# Questions and Answers on a Nanobody Against Prefoldin Subunit 1

The target is prefoldin subunit 1 from Rhodosorus marinus, and the binder is a nanobody, numbered sequentially along its chain.

Target sequence: MSKLDKATVDQVMELGNRVNEIRRHLSQITMQLQNAERERAIARLSLNHLDQLPETTNTFKPVGKMFVLEDKEGLKQQLNESMKQSAEDSAAKASLRDQFVAKLKENEAQVEELTAQLQKQSDGSSSK

Starting binder sequence: QVQLVESGGGLVQAGDSLTLSCAASGRISSLQAMGWFRQHPGKEREFVASIIWSIGITYYADSVKGRFTISRDDVKNMVYLQMNSLKPEDTAVYYCAAWLPGSFGVGESEVDYWGQGTQVTVSS

Predicted starting complex, target first:
Amino acid sequence: MSKLDKATVDQVMELGNRVNEIRRHLSQITMQLQNAERERAIARLSLNHLDQLPETTNTFKPVGKMFVLEDKEGLKQQLNESMKQSAEDSAAKASLRDQFVAKLKENEAQVEELTAQLQKQSDGSSSK
Amino acid sequence: QVQLVESGGGLVQAGDSLTLSCAASGRISSLQAMGWFRQHPGKEREFVASIIWSIGITYYADSVKGRFTISRDDVKNMVYLQMNSLKPEDTAVYYCAAWLPGSFGVGESEVDYWGQGTQVTVSS
């Protein structure tokens, strides 16, 4: 019967929880980056469509649960500013995503190392 | 509910250092990130720095990289902003901010809790 080092078991459990947390953050930020890219693509198509409309065309801007009349140039300006802000936010999130990936790889390597130590203890040859 | 209280603001000379503190209380175990914004007179509030609470990953605005350092104290539930090499253009009201899960501490519109702000004035 093998005895496992409790301190090492506790460390593996703690690191495993941290790995799972980082994976959740990475999944969330990746999804947010993908959604922002999709929303910017839709906004680009909307800008192209607006450029083809007559100058007198009425357009509507959502305000809460209501829509208000907005001229074509005002709507284009709001779309462009929103796209610029979205791109800046995505650049910041991409930098954070890269940091999450690096920290995940580091912690996964530590979990593998400690798990290998526990396997040797389970085999009984290095236990004291 | 979370309460944020800033401290450490004041009047300093260009080139000086100053450390701001933000004490978080209430249901702080639910927070994902904390950080700092600042508002120059007559301007929109702008992002300064943030830290993801559980794993300590930080992010900085370009204007403060290399001069400012954000850090946390998990025991005291404090977030600090160490400001070095201060310039007159750093003069602003500094606000502590906190984000709930789903936000990564970069968007003002996603901020869930704000502090009251502390004035930092840097004279030339």

Every structure and every outcome below is a computer model's view of the interface, not a laboratory result.

## 1. A33G and I55V

Is binding lost with A33G in CDR1 and I55V in CDR2?

Prediction: No, it's gained, by a plain margin, and both changes carry forward into the running best. Binder residue 33 has no steady contact with the target before or after. I55 packs against target residues I22, H25 and F100; V55 keeps I22 and H25, gives up F100, and adds a hydrogen bond from its own backbone to target R18. The smaller valine still offers a greasy surface, but the candidate doesn't show which change matters.

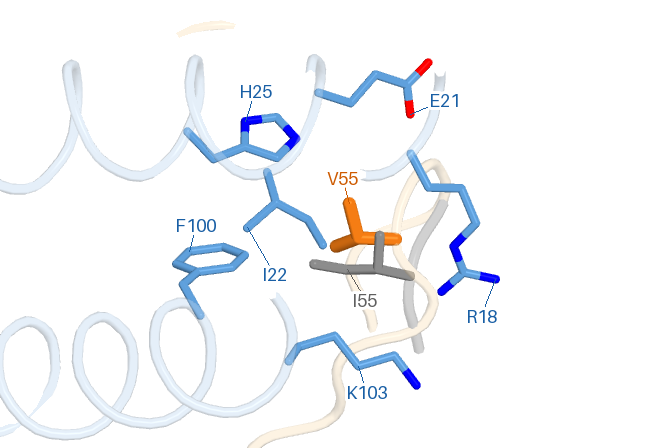
Close-up of I55V, with the old side chain in gray, the new one in orange and target residues, including R18, I22, H25 and F100, in blue. Each close-up shows one of several predicted models, with close polar atoms joined by dashes; the text follows the consensus of the predictions, so the two can differ.

## 2. I57V and V106T

With I57V in CDR2 and V106T in CDR3, is binding to the target tightened or loosened?

Prediction: Loosened, by a large margin, so the running best stands. In it, I57 packs against target Q99, F100 and K103, while V106 packs against target A92 and K93. The model gives no reliable placement for V57 or T106, so their contacts can't be read. One likely factor is that both changes trim greasy surface, since valine is smaller than isoleucine and threonine is more polar than valine. The two effects can't be separated.

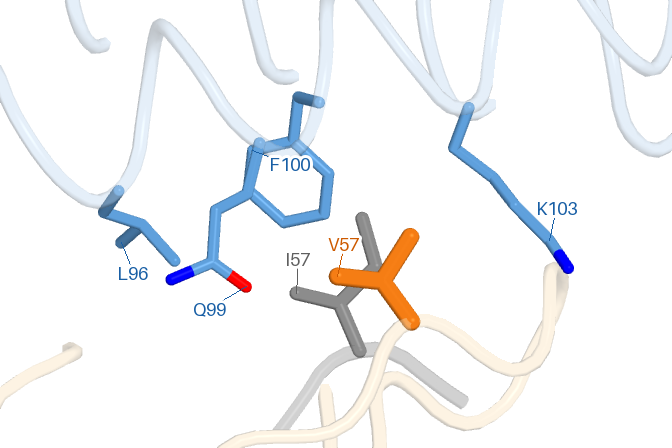
Close-up of I57V beside target residues L96, Q99, F100 and K103.

## 3. Y59R and E110Y

Would Y59R in CDR2 and E110Y in CDR3 make the binder better?

Prediction: Probably not; it looks far worse, and neither change is kept. Y59 packs against target A92 and S95, and E110 forms a salt bridge with target K93. The new side chains have no trustworthy position in the model. Tyrosine carries no negative charge, so E110Y should cost the salt bridge to K93. That may explain part of the fall, though Y59R could contribute too.

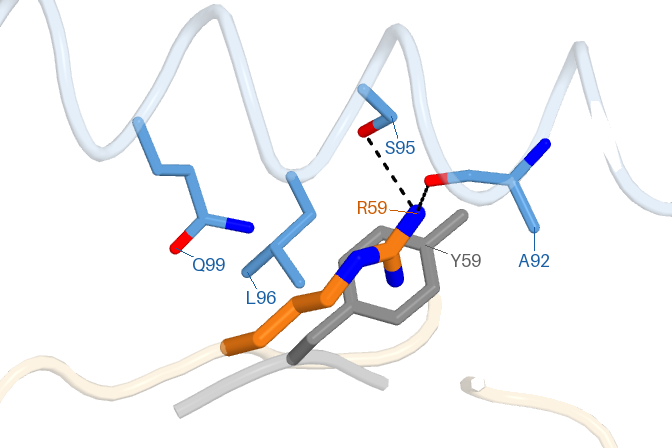
Close-up of Y59R beside target residues A92, S95, L96 and Q99.

## 4. G56L and I57L

Would the variant with G56L and I57L, neighbors in CDR2, be preferred over the running best for engaging the target?

Prediction: No; neither is expected to bind better, and the running best stays as it was. L57 keeps all the packing of I57, against target Q99, F100 and K103, which fits a swap between greasy side chains of similar size. G56 has only a marginal contact with target R18, and L56 has no steady one. Elsewhere, binder Y59 gains a hydrogen bond to the backbone of target A92 and packing on L96, while binder S54 loses its hydrogen bond to target E21.

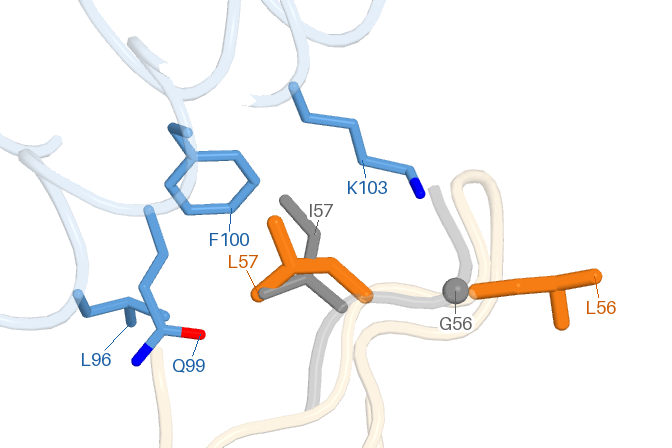
Close-up of G56L and I57L beside target residues L96, Q99, F100 and K103.

## 5. F104I and V106W

Judge the variant with F104I and V106W, both in CDR3: does binding to the target drop?

Prediction: Yes, it drops sharply, and the running best is unchanged. F104 has the widest reach in the interface, packing against target H25, Q28, I29, Q32, L96 and F100. V106 packs against target A92 and K93. Neither replacement settles into a pose the model trusts. Isoleucine is greasy but not aromatic, and tryptophan is much bulkier than valine, so either change could plausibly disturb the fit.

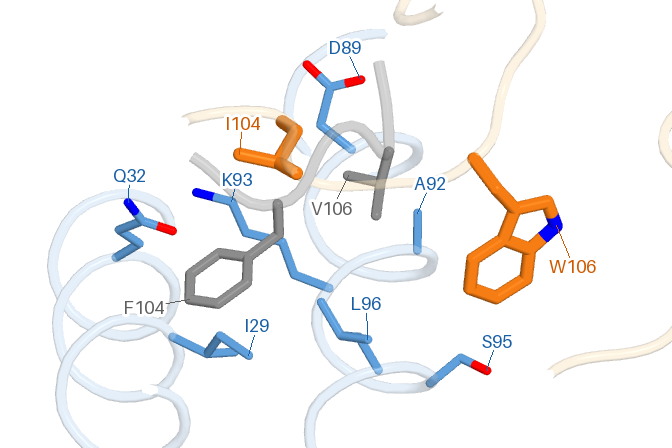
Close-up of F104I and V106W beside target residues including I29, Q32, A92, K93 and L96.

## 6. G102A and F104N

Are G102A and F104N, both in CDR3, likely to strengthen binding?

Prediction: No, together they probably weaken it greatly, and they are set aside. G102 uses its backbone to hydrogen-bond with target Q32, while F104 packs across target H25, Q28, I29, Q32, L96 and F100. The modelled positions of A102 and N104 are too uncertain to interpret. Asparagine is small and polar, a poor stand-in for a large aromatic ring on a partly greasy surface. The share owed to G102A remains unknown.

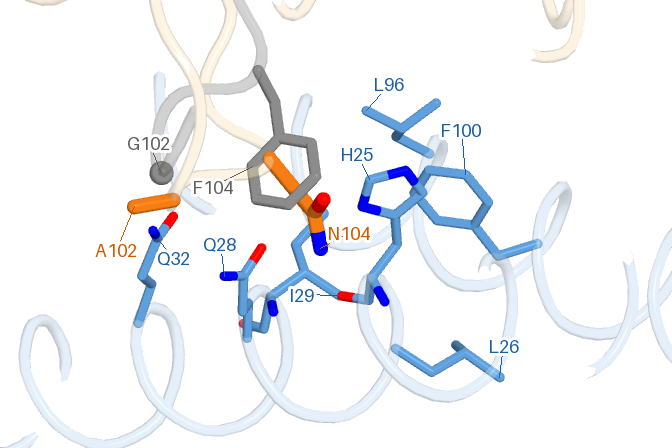
Close-up of G102A and F104N, laid onto the earlier design's pose, beside target residues including H25, Q28, I29, Q32 and F100.

## 7. Q32A and Y59L

Is binding lost with Q32A in CDR1 and Y59L in CDR2?

Prediction: Yes, binding declines by a wide margin, and the running best holds its place. Binder Q32 packs against target H25, and Y59 packs against target A92 and S95. After the changes, the model can't place either side chain with confidence. Both replacements remove polar groups, and Y59L also removes an aromatic ring, which may leave a poorer match to this mixed surface. Which loss weighs more is not resolved.

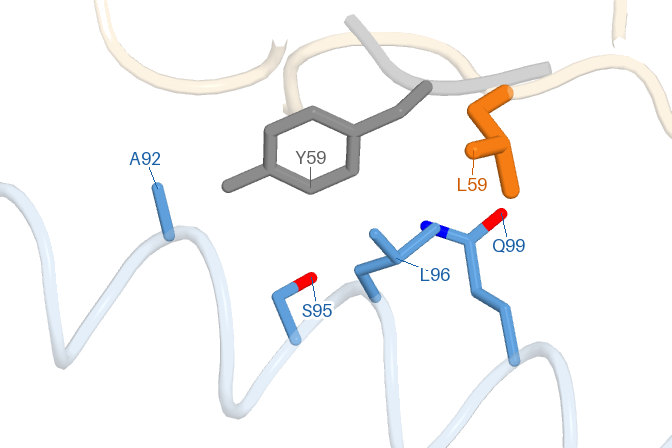
Close-up of Y59L beside target residues A92, S95, L96 and Q99.

## 8. I52W and F104V

With I52W in CDR2 and F104V in CDR3, is binding to the target tightened or loosened?

Prediction: Loosened, and heavily; the running best is retained. I52 packs against target F100, and F104 covers target H25, Q28, I29, Q32, L96 and F100. No dependable contacts can be assigned to W52 or V104. Valine is far smaller than phenylalanine and has no ring, so it probably can't cover the same stretch of target. I52W adds bulk elsewhere, and its own effect stays hidden.

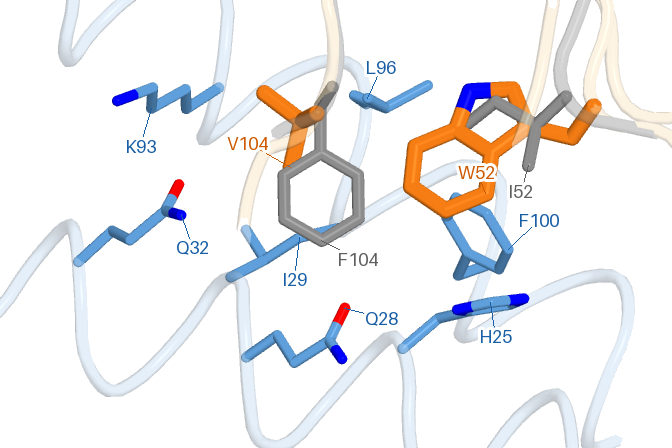
Close-up of I52W and F104V beside target residues including H25, Q28, I29, L96 and F100.

## 9. I57F and F104V

Would I57F in CDR2 and F104V in CDR3 make the binder better?

Prediction: Probably not; it looks far worse, and the running best remains. I57 packs against target Q99, F100 and K103, and F104 spans H25 through Q32 as well as L96 and F100 on the target. The model is unsure where F57 and V104 go. As in the previous candidate, losing the ring at 104 is a reasonable suspect, but I57F comes with it and can't be cleared.

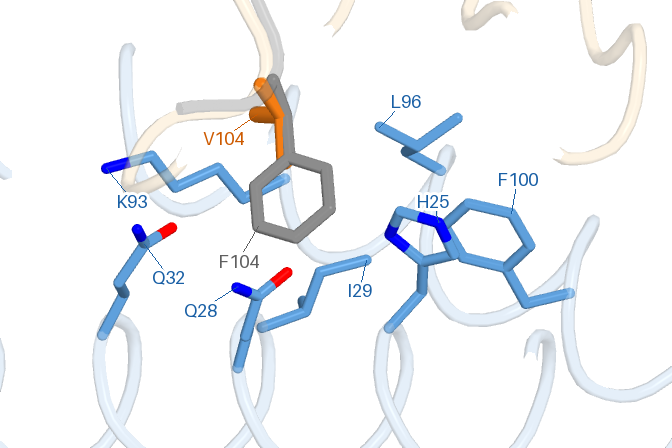
Close-up of F104V beside target residues including H25, Q28, I29, L96 and F100.

## 10. I57L and E110N

Would the variant with I57L in CDR2 and E110N in CDR3 be preferred over the running best for engaging the target?

Prediction: No, the running best is expected to bind much better, so it stays. I57 packs against target Q99, F100 and K103, and E110 makes a salt bridge with target K93. The contacts of L57 and N110 can't be read with confidence. I57L looks harmless alongside G56L in an earlier candidate, so suspicion leans toward E110N, which replaces a charged side chain with a neutral one. That is an inference, not an isolated test.

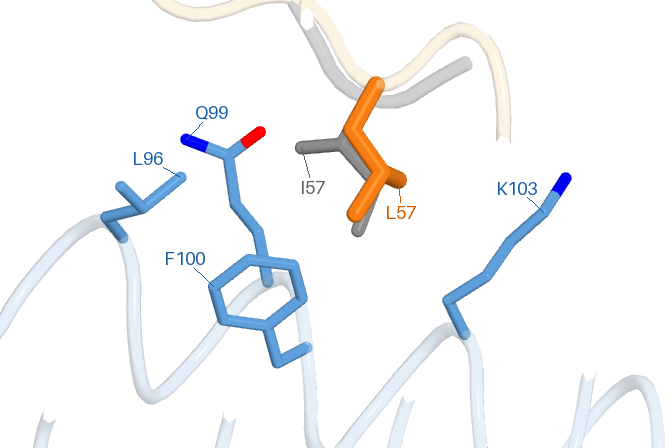
Close-up of I57L, laid onto the earlier design's pose, beside target residues L96, Q99, F100 and K103.

## 11. Y59H and S109R

Judge the variant with Y59H in CDR2 and S109R in CDR3: does binding to the target drop?

Prediction: No, it climbs by a plain margin, and both changes join the running best. Y59 packs against target A92 and S95; H59 packs against S95 and L96 and hydrogen-bonds with target Q99. S109 has no steady target contact, whereas R109 packs against target Q85. The longer arginine plausibly reaches a part of the target that serine can't, but the gain belongs to the pair.

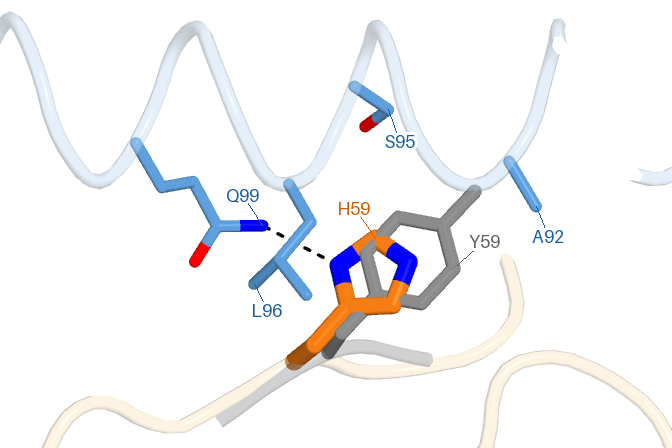
Close-up of Y59H beside target residues A92, S95, L96 and Q99.

## 12. V55E and V106I

Are V55E in CDR2 and V106I in CDR3 likely to strengthen binding?

Prediction: No, they are probably neutral, and the running best keeps both valines. V55 packs against target E21, I22 and H25; E55 packs against I22 and F100 and hydrogen-bonds with H25. V106 packs against target A92 and K93, and the slightly larger I106 also reaches D89. Binder Q32 gains a hydrogen bond to target H25 and H59 gains packing on A92, but H59 loses its hydrogen bond to Q99. These gains and losses may roughly cancel.

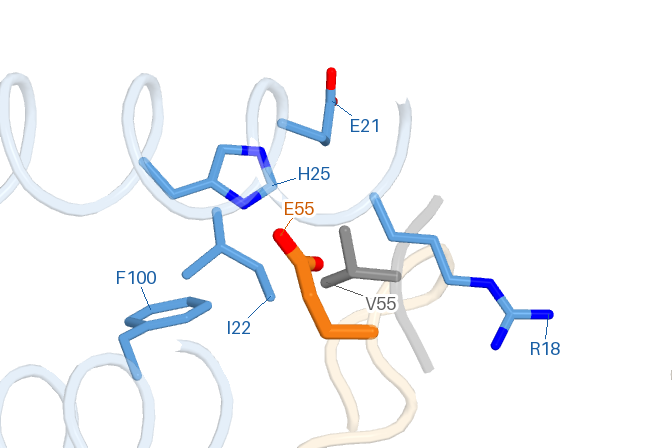
Close-up of V55E beside target residues R18, E21, I22, H25 and F100.

## 13. I57E and E110Q

Is binding lost with I57E in CDR2 and E110Q in CDR3?

Prediction: Yes, binding declines severely, and neither change is adopted. In the running best, I57 now packs against target I22, F100 and K103, while E110 keeps its salt bridge with target K93. The model commits to no position for E57 or Q110. Glutamine is close to glutamate in size but lacks its charge, so the salt bridge to K93 should be lost. I57E also puts a charge where a greasy side chain sits, and the two effects are tangled.

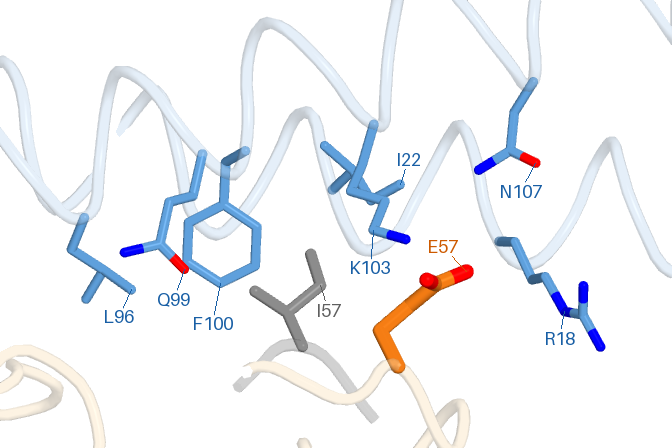
Close-up of I57E beside target residues including I22, Q99, F100 and K103.

## 14. G102N and V106E

With G102N and V106E, both in CDR3, is binding to the target tightened or loosened?

Prediction: Loosened, by a large margin, leaving the running best in place. G102 makes a backbone hydrogen bond to target Q32, and V106 packs against target A92 and K93. Neither new residue has a pose firm enough to describe. A charged glutamate is a poor replacement for valine's greasy contact with A92, even with K93 nearby. G102N may matter just as much, and the pair can't tell.

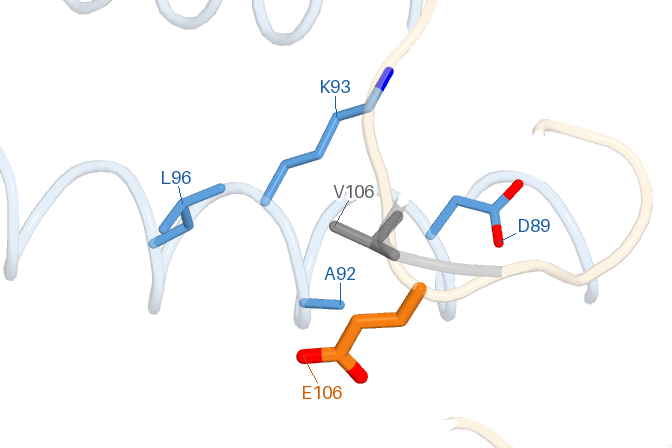
Close-up of V106E, laid onto the earlier design's pose, beside target residues D89, A92, K93 and L96.

## 15. S54Y and R109G

Would S54Y in CDR2 and R109G in CDR3 make the binder better?

Prediction: Probably not; it looks far worse, and the running best keeps S54 and R109. S54 hydrogen-bonds with target H25, and R109 packs against target Q85. The model finds no convincing placement for Y54 or G109. Tyrosine is much larger than serine and may not fit in the same space, while glycine has no side chain to reach Q85. How the loss divides between them is unclear.

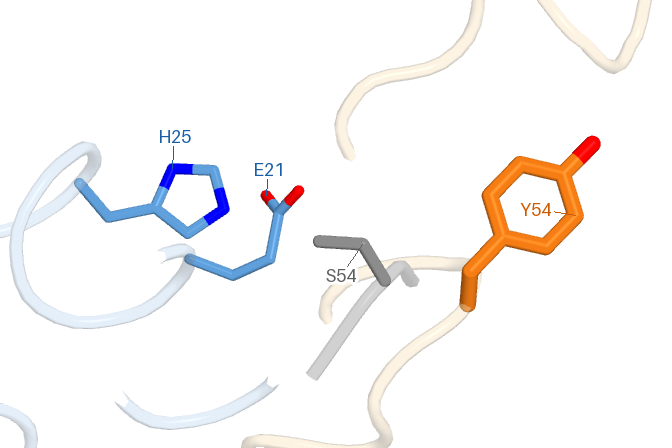
Close-up of S54Y, laid onto the earlier design's pose, beside target residues E21 and H25.

## 16. W53R and F104Y

Would the variant with W53R in CDR2 and F104Y in CDR3 be preferred over the running best for engaging the target?

Prediction: Yes, it is expected to bind better, by a plain margin, and both changes carry forward. Residue 53 has no steady target contact either way. Y104 keeps the packing of F104 on target H25, Q28, I29, Q32 and L96, loses F100, and adds hydrogen bonds to H25 and Q28. Tyrosine likely suits this spot by pairing an aromatic ring with a polar group. Binder V55 picks up F100 and V106 picks up L96, while H59 loses its hydrogen bond to Q99.

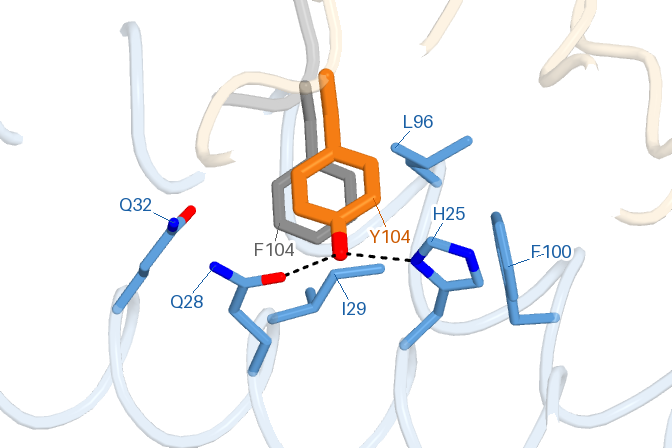
Close-up of F104Y beside target residues H25, Q28, I29, Q32, L96 and F100.

## 17. I57T and H59Y

Judge the variant with I57T and H59Y, both in CDR2: does binding to the target drop?

Prediction: Yes, it drops plainly, and the running best is kept. I57 packs against target I22, F100 and K103, but T57 keeps only F100, as might be expected of a smaller, more polar side chain. Residue 59 packs against target S95 and L96 as either histidine or tyrosine. Binder V106 also loses its packing on L96. The contacts point toward I57T, without ruling out a cost from H59Y.

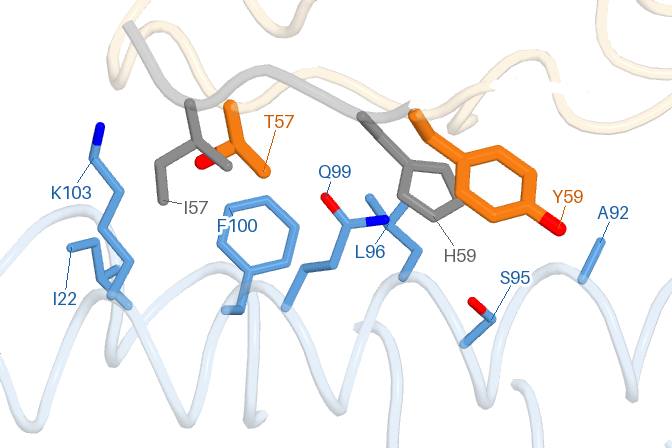
Close-up of I57T and H59Y beside target residues including I22, S95, L96, F100 and K103.

## 18. H59Y and G107R

Are H59Y in CDR2 and G107R in CDR3 likely to strengthen binding?

Prediction: No, they probably weaken it, by a plain margin, and the running best stands. Y59 keeps S95 and L96 on the target and adds packing on Q99 and a hydrogen bond to S95. G107 has no steady target contact, while R107 forms salt bridges with target E88 and D89. Yet S54 loses its hydrogen bond to target H25, and V55 loses H25 and F100. The new charge pairs apparently don't repay those losses.

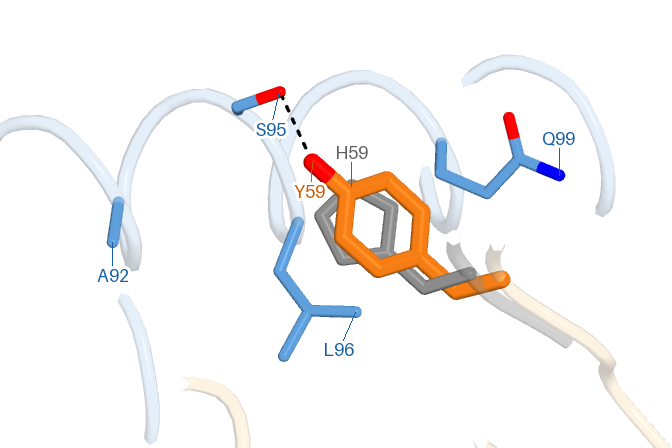
Close-up of H59Y beside target residues A92, S95, L96 and Q99.

## Which design comes out on top?

The overall best is the W53R and F104Y candidate, which also carries A33G, I55V, Y59H and S109R. It is predicted to be far better than the start, with moderate confidence in its modelled interface. There, R109 forms a salt bridge with target D89.

Final binder sequence: QVQLVESGGGLVQAGDSLTLSCAASGRISSLQGMGWFRQHPGKEREFVASIIRSVGITHYADSVKGRFTISRDDVKNMVYLQMNSLKPEDTAVYYCAAWLPGSYGVGEREVDYWGQGTQVTVSS

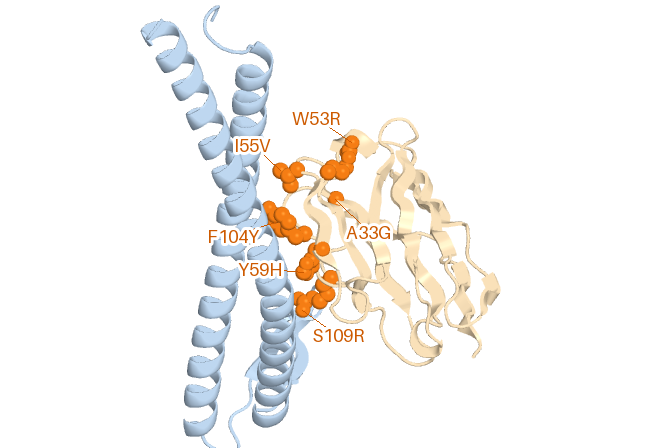
The whole final complex, with the target in pale blue, the binder in pale orange and the side chains that differ from the start as orange spheres.

## What does this target want from a binder?

The predictions favor a large aromatic side chain at 104, set against target H25, Q28, I29, Q32 and L96. Tyrosine does best; isoleucine, valine and asparagine all appear in candidates that fall far. Position 110 seems to need an acid facing target K93, since every candidate that neutralizes it fails badly, though always alongside another change.

At 57, a greasy side chain of isoleucine or leucine size looks safest near target F100 and K103. At 106, valine or isoleucine suits target A92 and K93, while threonine, tryptophan and glutamate are best avoided. Position 55 is more forgiving. Histidine at 59 and arginine at 109 arrive together in a gain, and both candidates that return 59 to tyrosine do worse, each with a second change.

Keeping G102, Q32, I52 and S54 is the cautious choice, as each was altered only in pairs that fared far worse. The last candidate adds a warning: new salt bridges may not help if the packing and hydrogen bonds around target H25 and F100 are lost.